Changing a nanobody against a VapC45 PIN-like protein

Our target was the VapC45 PIN-like domain-containing protein from Sphaerotilaceae: MKVMFDNNLSETIARAISVLSEEKDLAERVVHLQEVFPAHMADTAWMDGLGAQGSCWVVITRDQLSKRAGEERKAIRRNGLIAYVLDNQWASQTFWPMASRLVDWWPLIVQHARTARAGVYRVPWKMGTARQLTSC

Our starting nanobody, numbered sequentially along its chain, was: QVQLQESGGGLVQAGGSLRLSCAASGSTSSIIIMGWYRQAPGKEREFVAGILSNGYTGYADSVKGRFTISRDNDTVYLQMNSLKPEDTAVYYCAAISLNLRGYGGGPDYWGQGTQVTVSS

Predicted complex (target, then binder):
């Protein structure tokens, strides 16, 4: 699978996840949006770009995707993308706790993505005992 | 792999125009974005314009309305109009591929650059 990290997430964390994913063969390609797509390009444009390539893409973002009349959520679905939205509690975290928690979630995200339908899923800050990813 | 060859740079007076070309060769089917970056003396390399494989375009604020990026197969063009002395830089063609493994934190391929000089 191929993974896109949104520009509101650390390039360093995305790179670390890429290295860990290679070691465990979880993801073949990890890309950071700010380093790949120009910052002034609309989210739907790069989402349509990913869909045109015909690859299965996973998107990791802190953007709740609730603005612009849901155009980004529509673009995600029409392009067969699987988006994981880090909930609002992630925004109040400093670097090291956020990095650590994302590493803890990462194998579960990858496992979920292998059978998930295209759409948007919430990643709660608290993992809980169920450790479940829910459609939102 | 992919090779990028720029052409079209040169000296032009302020208010003038230039058209840059970038020819891509090699394993080009995996390229999702081709684009242009520039680096002025003493500054960091900065994004100018990009075009996705599906035709979508994006521009830096400093060039919007003056520069137009376009693509014909594996050749990308940058039409630069209303040039200003501040546009003086080495312009680099760049490409991003989806078929590479590991981390992609920026363009995977770069051209050698072409000088654009805008005199006042």
């Amino acid at each position: 699978m191929k993974v896109m990290f949104d520009n509101n997430l650390s390039e360093t964390i995305a790179r670390a996840i890429s290295v860990l994913s290679e070691e465990k063969d979880l993801a073949e390609r990890v890309v950071h949006l700010q380093e790949v797509f120009p910052a002034h390009m609309a989210d739907t444009a790069w989402m349509d770009g990913l869909g045109a390539q015909g690859s299965c893409w996973v998107v990791i973002t802190r953007d709740q995707l609730s603005k612009r009349a849901g155009e980004e959520r529509k673009a995600i679905r029409r392009n067969g993308l699987i988006a994981y939205v880090l909930d609002n509690q992630w925004a109040s975290q400093t670097f090291w706790p956020m990095a650590s928690r994302l590493v803890d979630w990462w194998p579960l995200i990858v496992q979920h993505a292998r059978t998930a339908r295209a759409g948007v899923y919430r990643v709660p800050w608290k993992m809980g005992t169920a450790r479940q990813l829910t459609s939102c | 792999q992919v090779q990028l060859q720029e052409s079209g740079g040169g000296l032009v007076q302020a208010g003038g125009s230039l058209r840059l070309s970038c020819a891509a060769s090699g394993s080009t089917s995996s390229i999702i974005i081709m684009g242009w970056y520039r680096q002025a003396p003493g500054k960091e390399r900065e994004f100018v314009a990009g075009i996705l494989s599906n035709g979508y375009t994006g521009y830096a604020d400093s060039v919007k309305g003056r520069f137009t990026i376009s693509r014909d197969n594996d050749t990308v063009y940058l039409q630069m109009n209303s040039l200003k002395p501040e546009d003086t830089a080495v312009y680099y063609c760049a490409a991003i591929s989806l078929n590479l493994r590991g981390y992609g934190g920026g363009p995977d391929y770069w051209g050698q650059g072409t000088q654009v000089t805008v005199s006042s």

All structures and binding effects here are model predictions, and experiments might show something different.

We began with L98F+G105P, both in the binder's CDR3 loop, and the variant ranked lower than the start. These changes enlarged a hydrophobic side chain and replaced a flexible glycine with rigid proline. Neither design could be placed reliably on the target, so there were no contacts to explain the drop.

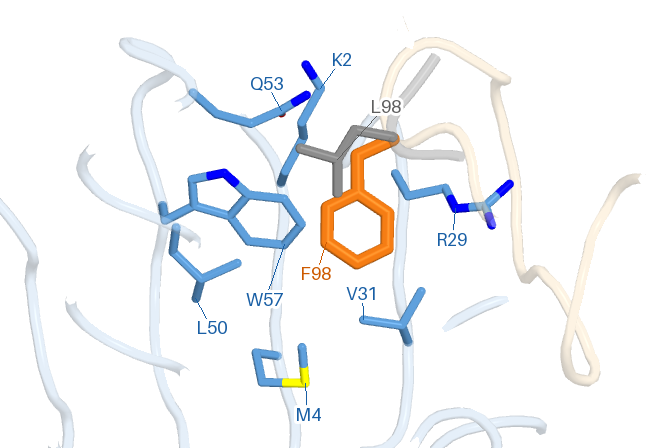
L98F near target Lys2, Arg29, Val31 and Trp57, with the old side chain gray, the new one orange and target residues blue. The close-ups each come from a single predicted structure, whose polar contacts are dashed; the text follows the consensus of the predictions, so the two can differ.

The second step, again from the starting sequence, was N54R+L98Q, and it was predicted to impair binding. It put a positive charge in CDR2 and a polar amide in place of the CDR3 leucine. The binding arrangement remained uncertain, as did the cause, and the start stayed the best design so far.

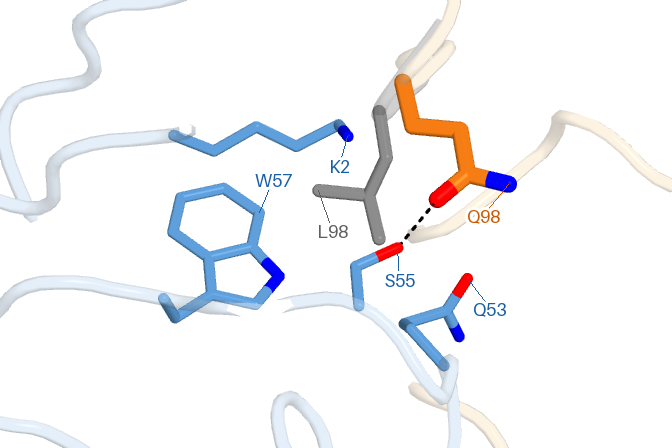
L98Q beside target Lys2, Gln53, Ser55 and Trp57.

With L52W+R101H, predicted affinity stayed about the same. CDR2 gained a large aromatic ring and CDR3 lost a long, positively charged side chain, but there was still no dependable picture of the complex. We learned little about either position, and neither change was kept.

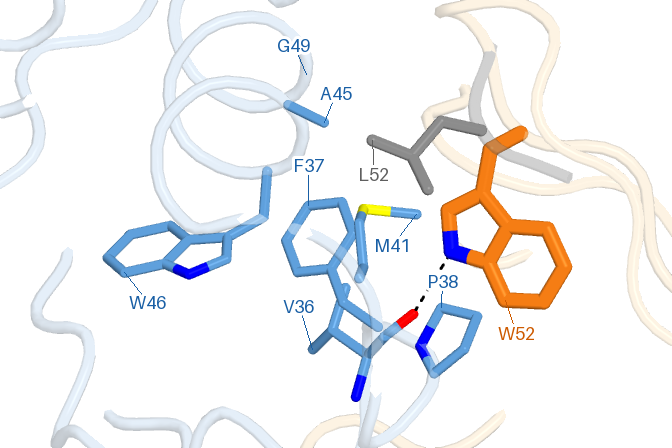
L52W with target Val36, Phe37, Pro38, Met41 and Trp46.

Next came S30G+N54T, which ranked higher and became the best design so far. Now the nanobody had a credible position on the target. Its Gly30, in CDR1, grazed target Gln53, and its Thr54, in CDR2, lay lightly against Asp48, Gly49 and Ala52 on the same target helix. Glycine's freedom to bend or threonine's compact shape may have let the loops settle there. These were faint contacts, though, and we could not divide the credit between the two changes.

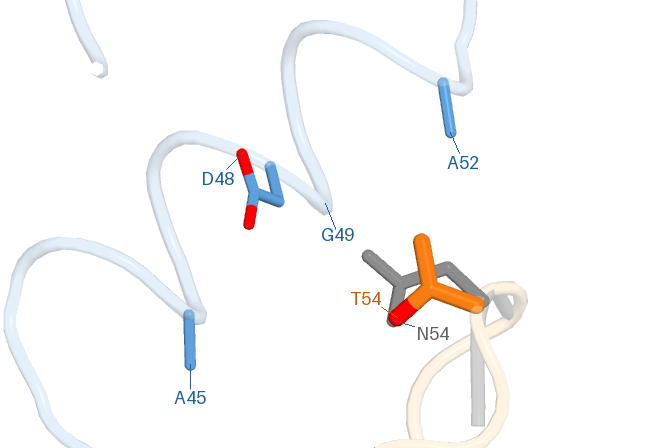
N54T alongside target Ala45, Asp48, Gly49 and Ala52.

On that background, G58I+N99S was predicted to improve binding, and both changes were carried forward. In CDR2, Gly58 had made no lasting contact, whereas Ile58 rested against target Ala39 and Met41. In CDR3, Asn99 had hydrogen-bonded to target Lys2 and Gln53, while the shorter Ser99 only brushed Lys2 and Arg29.

The rest of the interface shifted too. Binder Gly30 gained a backbone hydrogen bond to target Gln53, and binder Ile32 settled against Phe37 and Gln53. Binder Ile33 left target Val36 and Phe37, and binder Ser97 lost its backbone bond to Arg29. The new hydrophobic contact and the rearrangement around Gln53 may together have outweighed the losses, but neither change was tested alone.

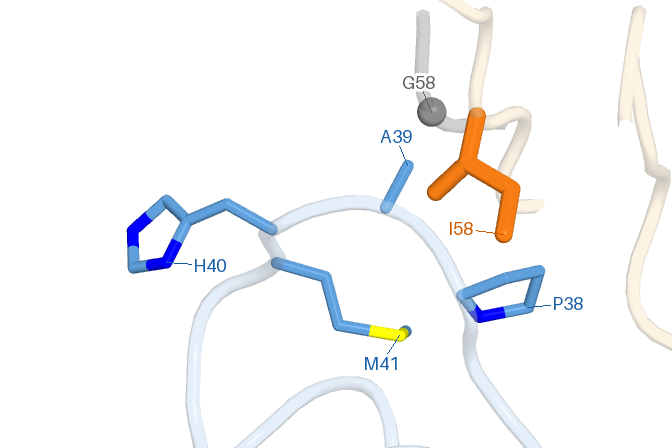
G58I next to target Pro38, Ala39, His40 and Met41.

The sixth step was Y56S+G104F, and predicted affinity fell sharply. Tyr56 in CDR2 had lain against target Met41 and Ala45, while serine held no steady contact. In CDR3, Phe104 preserved the glycine's backbone pairing with target Val30 and added contact with Arg29, Val31, Glu35 and Val36, but lost the backbone hydrogen bond to Arg29. Elsewhere, CDR3 picked up contacts with target Ser18, Arg29 and Gln53, while binder Ile32 and Thr54 lost their packing. Removing the tyrosine ring was a plausible cause, although crowding by the phenylalanine could have contributed. The pair was dropped.

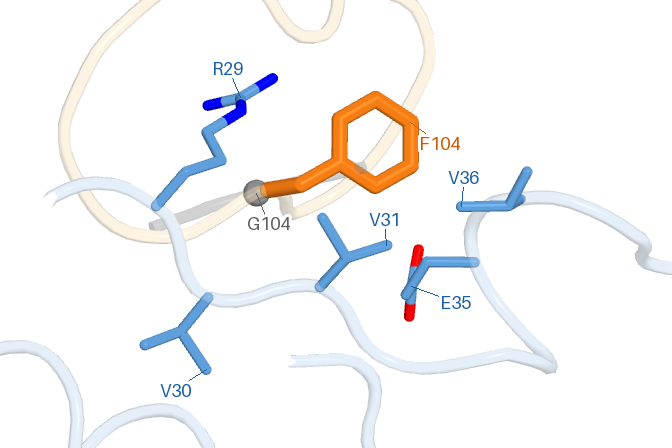
G104F among target Arg29, Val30, Val31, Glu35 and Val36.

The single CDR3 change S97T was predicted to be advantageous, and it gave us a new best design so far. Serine and threonine both made a backbone hydrogen bond to target Gln53, so the direct contact did not explain the gain. Farther away, binder Ile33 returned to target Phe37, and binder Ile58 moved from Ala39 and Met41 to Pro38, which binder Phe47 released. Threonine's branched side chain favors an extended backbone, so it may have steadied the base of the loop and adjusted how the nanobody sat.

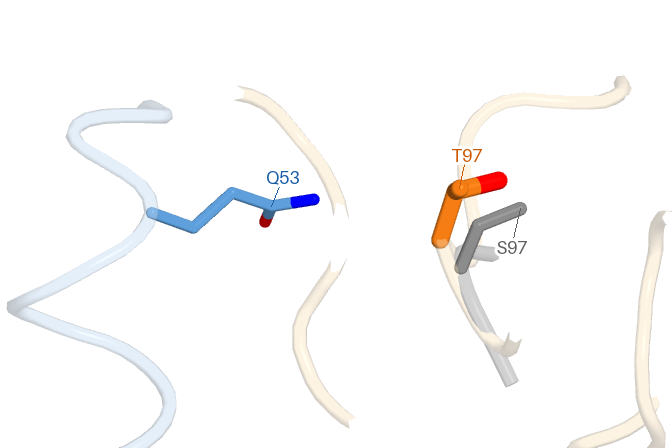
S97T and target Gln53.

Further along CDR3, L100I was predicted to be tolerated, ranking about level with the best design so far. Either residue hydrogen-bonded to target Arg29 through its backbone, which probably explained why exchanging similar side chains mattered so little. Leucine stayed.

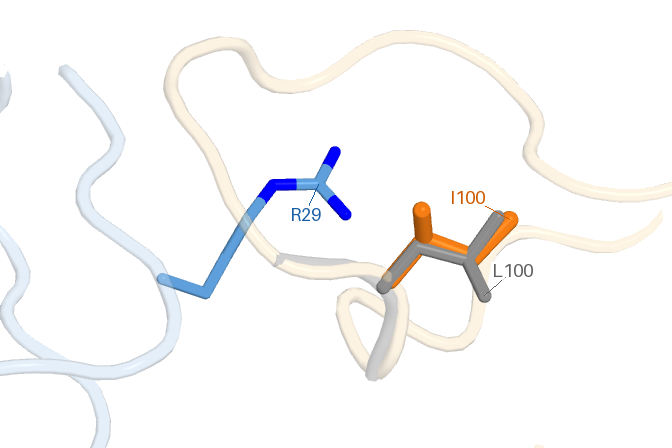
L100I beside target Arg29.

Then came I32A+S53E, which ranked far lower and was discarded. Ile32 in CDR1 had touched both target Phe37 and Gln53, but alanine reached only Gln53. In CDR2, Ser53 had just skimmed target Ala52, whereas glutamate pressed against it and hydrogen-bonded to target Gln53. Meanwhile, binder Gly30 and Thr97 both lost their backbone bonds to that glutamine, and packing around target Val36, Pro38 and Met41 was reshuffled. The glutamate may have bought its new bond at the expense of established ones, and the alanine may have left Phe37 less well covered.

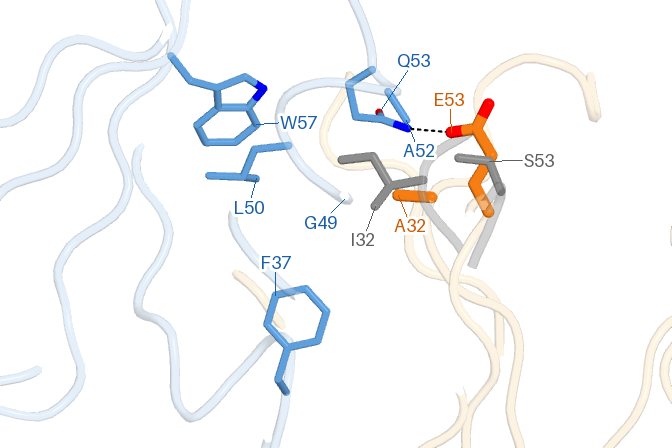
I32A+S53E with target Phe37, Ala52, Gln53 and Trp57.

In the tenth step, the G30S+G105Y variant was predicted to bind much worse. Restoring serine at binder position 30 reduced the backbone hydrogen bond with target Gln53 to a glancing contact. In CDR3, Gly105 had sat lightly against target Arg29, Val31, Glu35 and Val36, while tyrosine leaned on Glu35 alone. Contacts appeared elsewhere with target Val36, Pro38 and Met41, but binder Leu98 came away from Val31. One or both glycines may have allowed a close fit that a side chain disturbed, and both were retained.

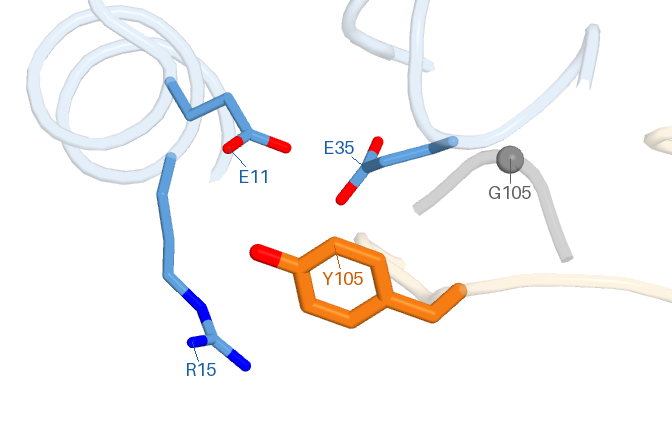
G105Y near target Glu11, Arg15 and Glu35, with the old binder superimposed on the new pose.

Y56E, made alone, was predicted to be very damaging. Like serine before it, glutamate failed to keep the tyrosine's contacts with target Met41 and Ala45. Binder Ile58 moved onto Met41, and binder Tyr103 lost its hydrogen bond to target Glu35. Both replacements suggested that this nonpolar patch suited a broad ring better than a small polar or charged group, and here we could attribute the loss to one change. Tyr56 stayed.

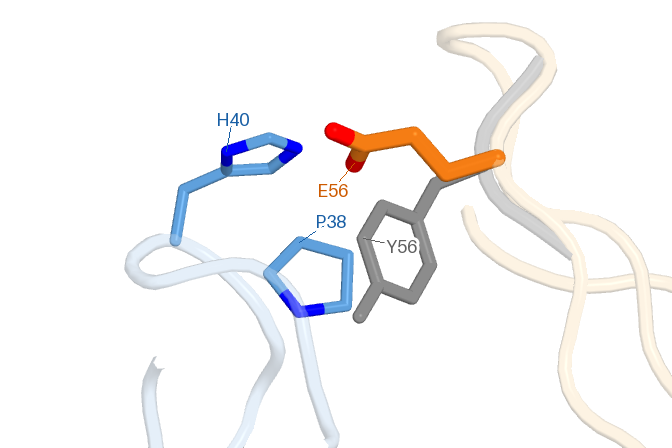
Y56E near target Pro38 and His40, with the old binder overlaid on the new pose.

With Y103D, predicted affinity fell steeply. In the best design so far, this CDR3 tyrosine nestled against target Ala14, Arg15, Ser18, Val30 and Glu35, and also hydrogen-bonded to Glu35. The aspartate variant had no trustworthy placement at all. Aspartate was probably too short to fill that space, and it would have brought a negative charge near the target's glutamate. The change was not kept.

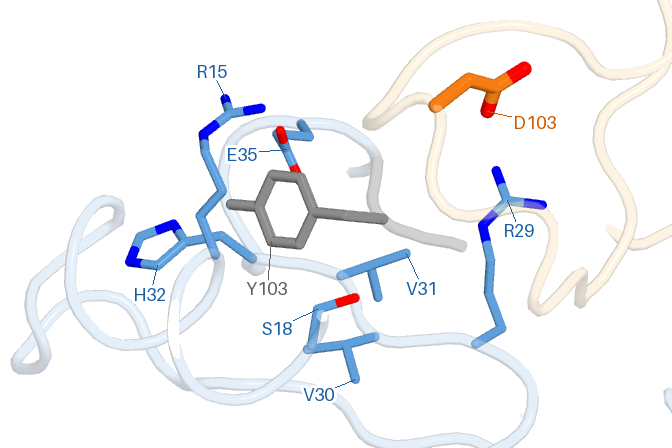
Y103D superimposed on the earlier design's pose, with target Arg15, Ser18, Val30 and Glu35.

The thirteenth step, L98P, ranked far below the best design so far. Binder Leu98 had been doing two jobs: its backbone hydrogen-bonded to target Lys2, and its side chain fitted among Arg29, Val31, Val36 and Trp57. With proline, the complex could no longer be modelled reliably. Proline restricts the backbone and lacks leucine's reach, so it could have disrupted either job.

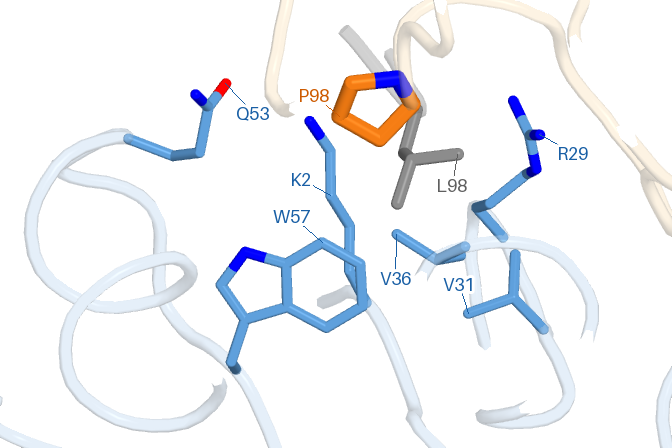
L98P among target Lys2, Arg29, Val31, Val36 and Trp57.

Starting again from leucine, L98V was predicted to impair binding severely. It too left the nanobody without a well-defined position. This was instructive, because valine is still hydrophobic. It is shorter, however, and branches closer to the backbone, so the site around target Val31, Val36 and Trp57 seemed to depend on length and shape as well.

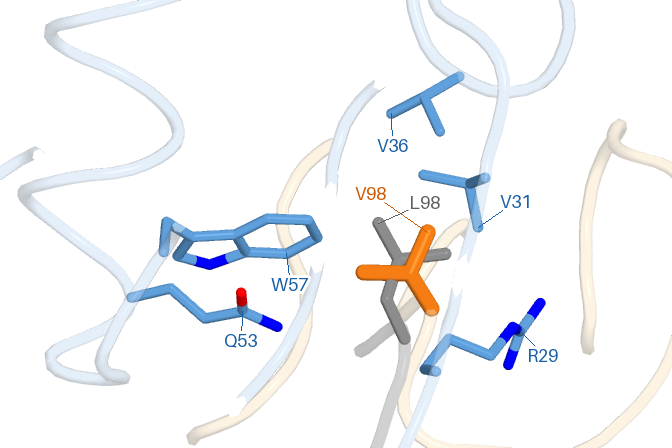
L98V with target Arg29, Val31, Val36 and Trp57.

At the same position, L98R was predicted to be highly damaging. Arginine had ample length, yet no dependable complex emerged. In the leucine's place it would have carried a positive charge into a largely nonpolar site bordered by target Lys2 and Arg29, so repulsion and the cost of burying a charge were likely reasons. Leu98 remained.

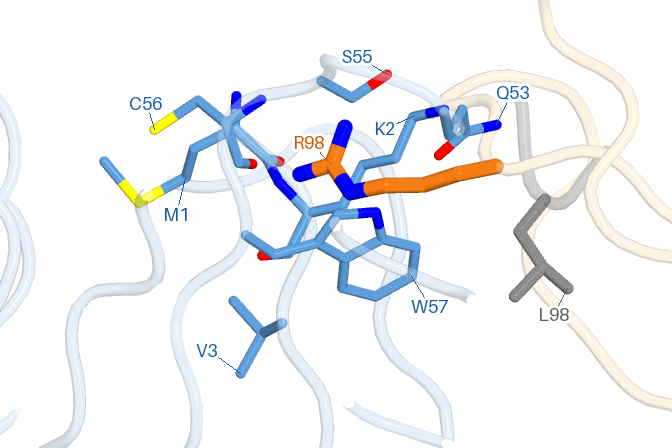
L98R overlaid on the earlier design's pose, near target Lys2, Gln53 and Trp57.

The R101M variant, changed in CDR3, was predicted to bind far worse and was set aside. Binder Arg101 had formed a salt bridge with target Asp25, whereas neutral methionine simply lay against Glu28. That suggested a positive charge was valuable beside this acidic loop. Histidine here had made little difference earlier, but it came with another change, in a design with no settled binding arrangement and so no established salt bridge to lose.

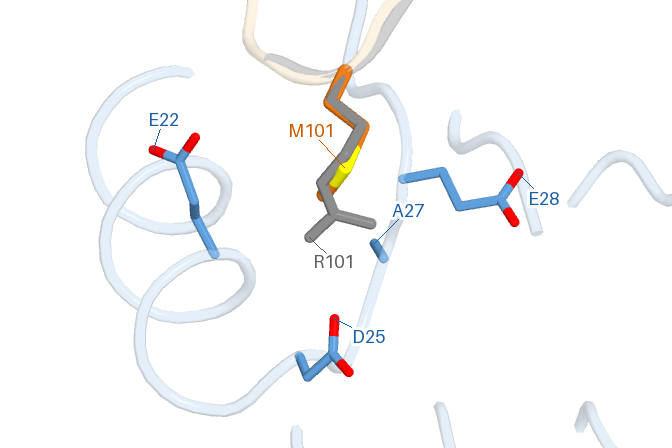
R101M beside target Glu22, Asp25, Ala27 and Glu28.

For L52V+G102P, the ranking was much lower, and neither change survived. Leu52 in CDR2 had rested on target Phe37, and Gly102 in CDR3 had paired its backbone with those of target Glu28 and Val30. The variant's placement was uncertain. Proline has no backbone amide hydrogen to donate and might have broken that pairing, while valine might have fallen short of Phe37. We could not separate the two.

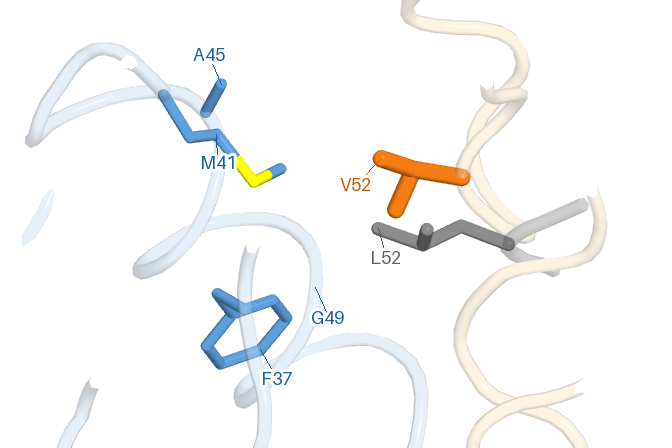
L52V near target Phe37, Met41, Ala45 and Gly49.

With I32V+L98E, predicted affinity fell a long way, and the pair was rejected. Again no reliable complex was found. Valine shortened the CDR1 side chain that had met target Phe37 and Gln53, and glutamate put a charge where leucine had met Val31, Val36 and Trp57. Given the single changes at binder position 98, losing leucine could have been enough, although I32V was never tested alone.

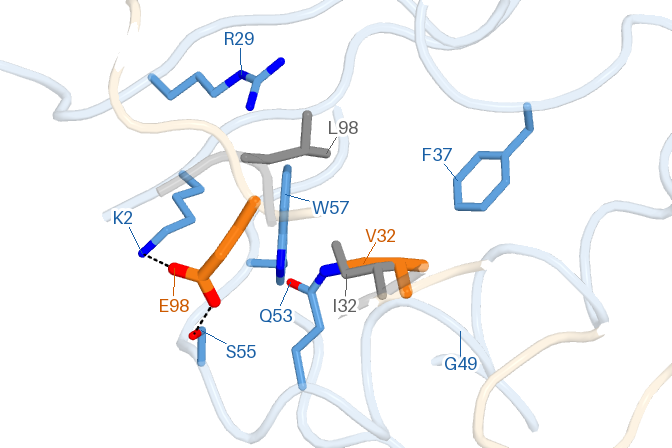
I32V+L98E with target Lys2, Arg29, Phe37, Gln53 and Trp57.

The best design overall was therefore the one from step seven, carrying S30G+N54T+G58I+S97T+N99S. It ranked far higher than the start, and its interface was predicted with confidence. Its sequence was: QVQLQESGGGLVQAGGSLRLSCAASGSTSGIIIMGWYRQAPGKEREFVAGILSTGYTIYADSVKGRFTISRDNDTVYLQMNSLKPEDTAVYYCAAITLSLRGYGGGPDYWGQGTQVTVSS

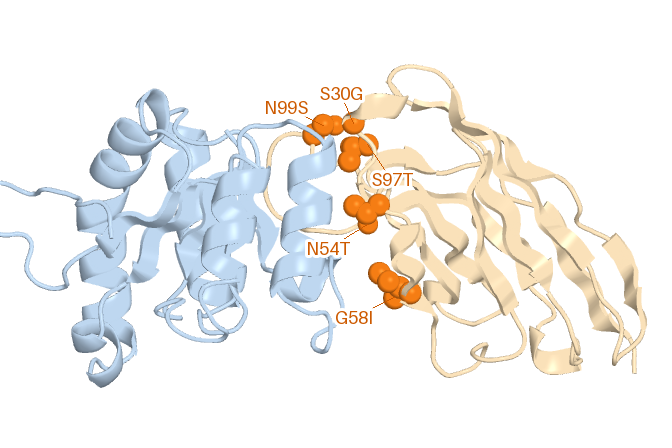
The whole final complex, with the target pale blue, the binder pale orange and side chains that differ from the start as orange spheres.

So what did this target want from a binder? The predictions favored a CDR3 whose backbone ran along target Glu28, Arg29 and Val30, hydrogen-bonding through binder Leu100, Gly102 and Gly104. Three side chains on that loop had the clearest support: a leucine at 98 for the nonpolar site around target Val31, Val36 and Trp57, a positive arginine at 101 for Asp25, and a tyrosine at 103 for the surface between Arg15 and Glu35. Binder Asp108 added a salt bridge to target Arg29, though it was never varied.

On the neighboring surface, the predictions favored an aromatic Tyr56 over target Met41 and Ala45. Hydrophobic binder residues Ile32, Ile33 and Leu52 covered target Phe37, with Ile58 on Pro38 and a compact Thr54 against Asp48. Target Gln53 was held by the backbones of binder Gly30 and Thr97, and threonine ranked above serine at 97.

The predictions argued against shortening or charging binder Leu98, replacing either contact tyrosine with an acid, or removing the charge at 101. Less certainly, because the changes came in pairs, they also argued against proline or bulky rings at glycines 102, 104 and 105, and against new contacts that displaced the backbone bonds to target Gln53.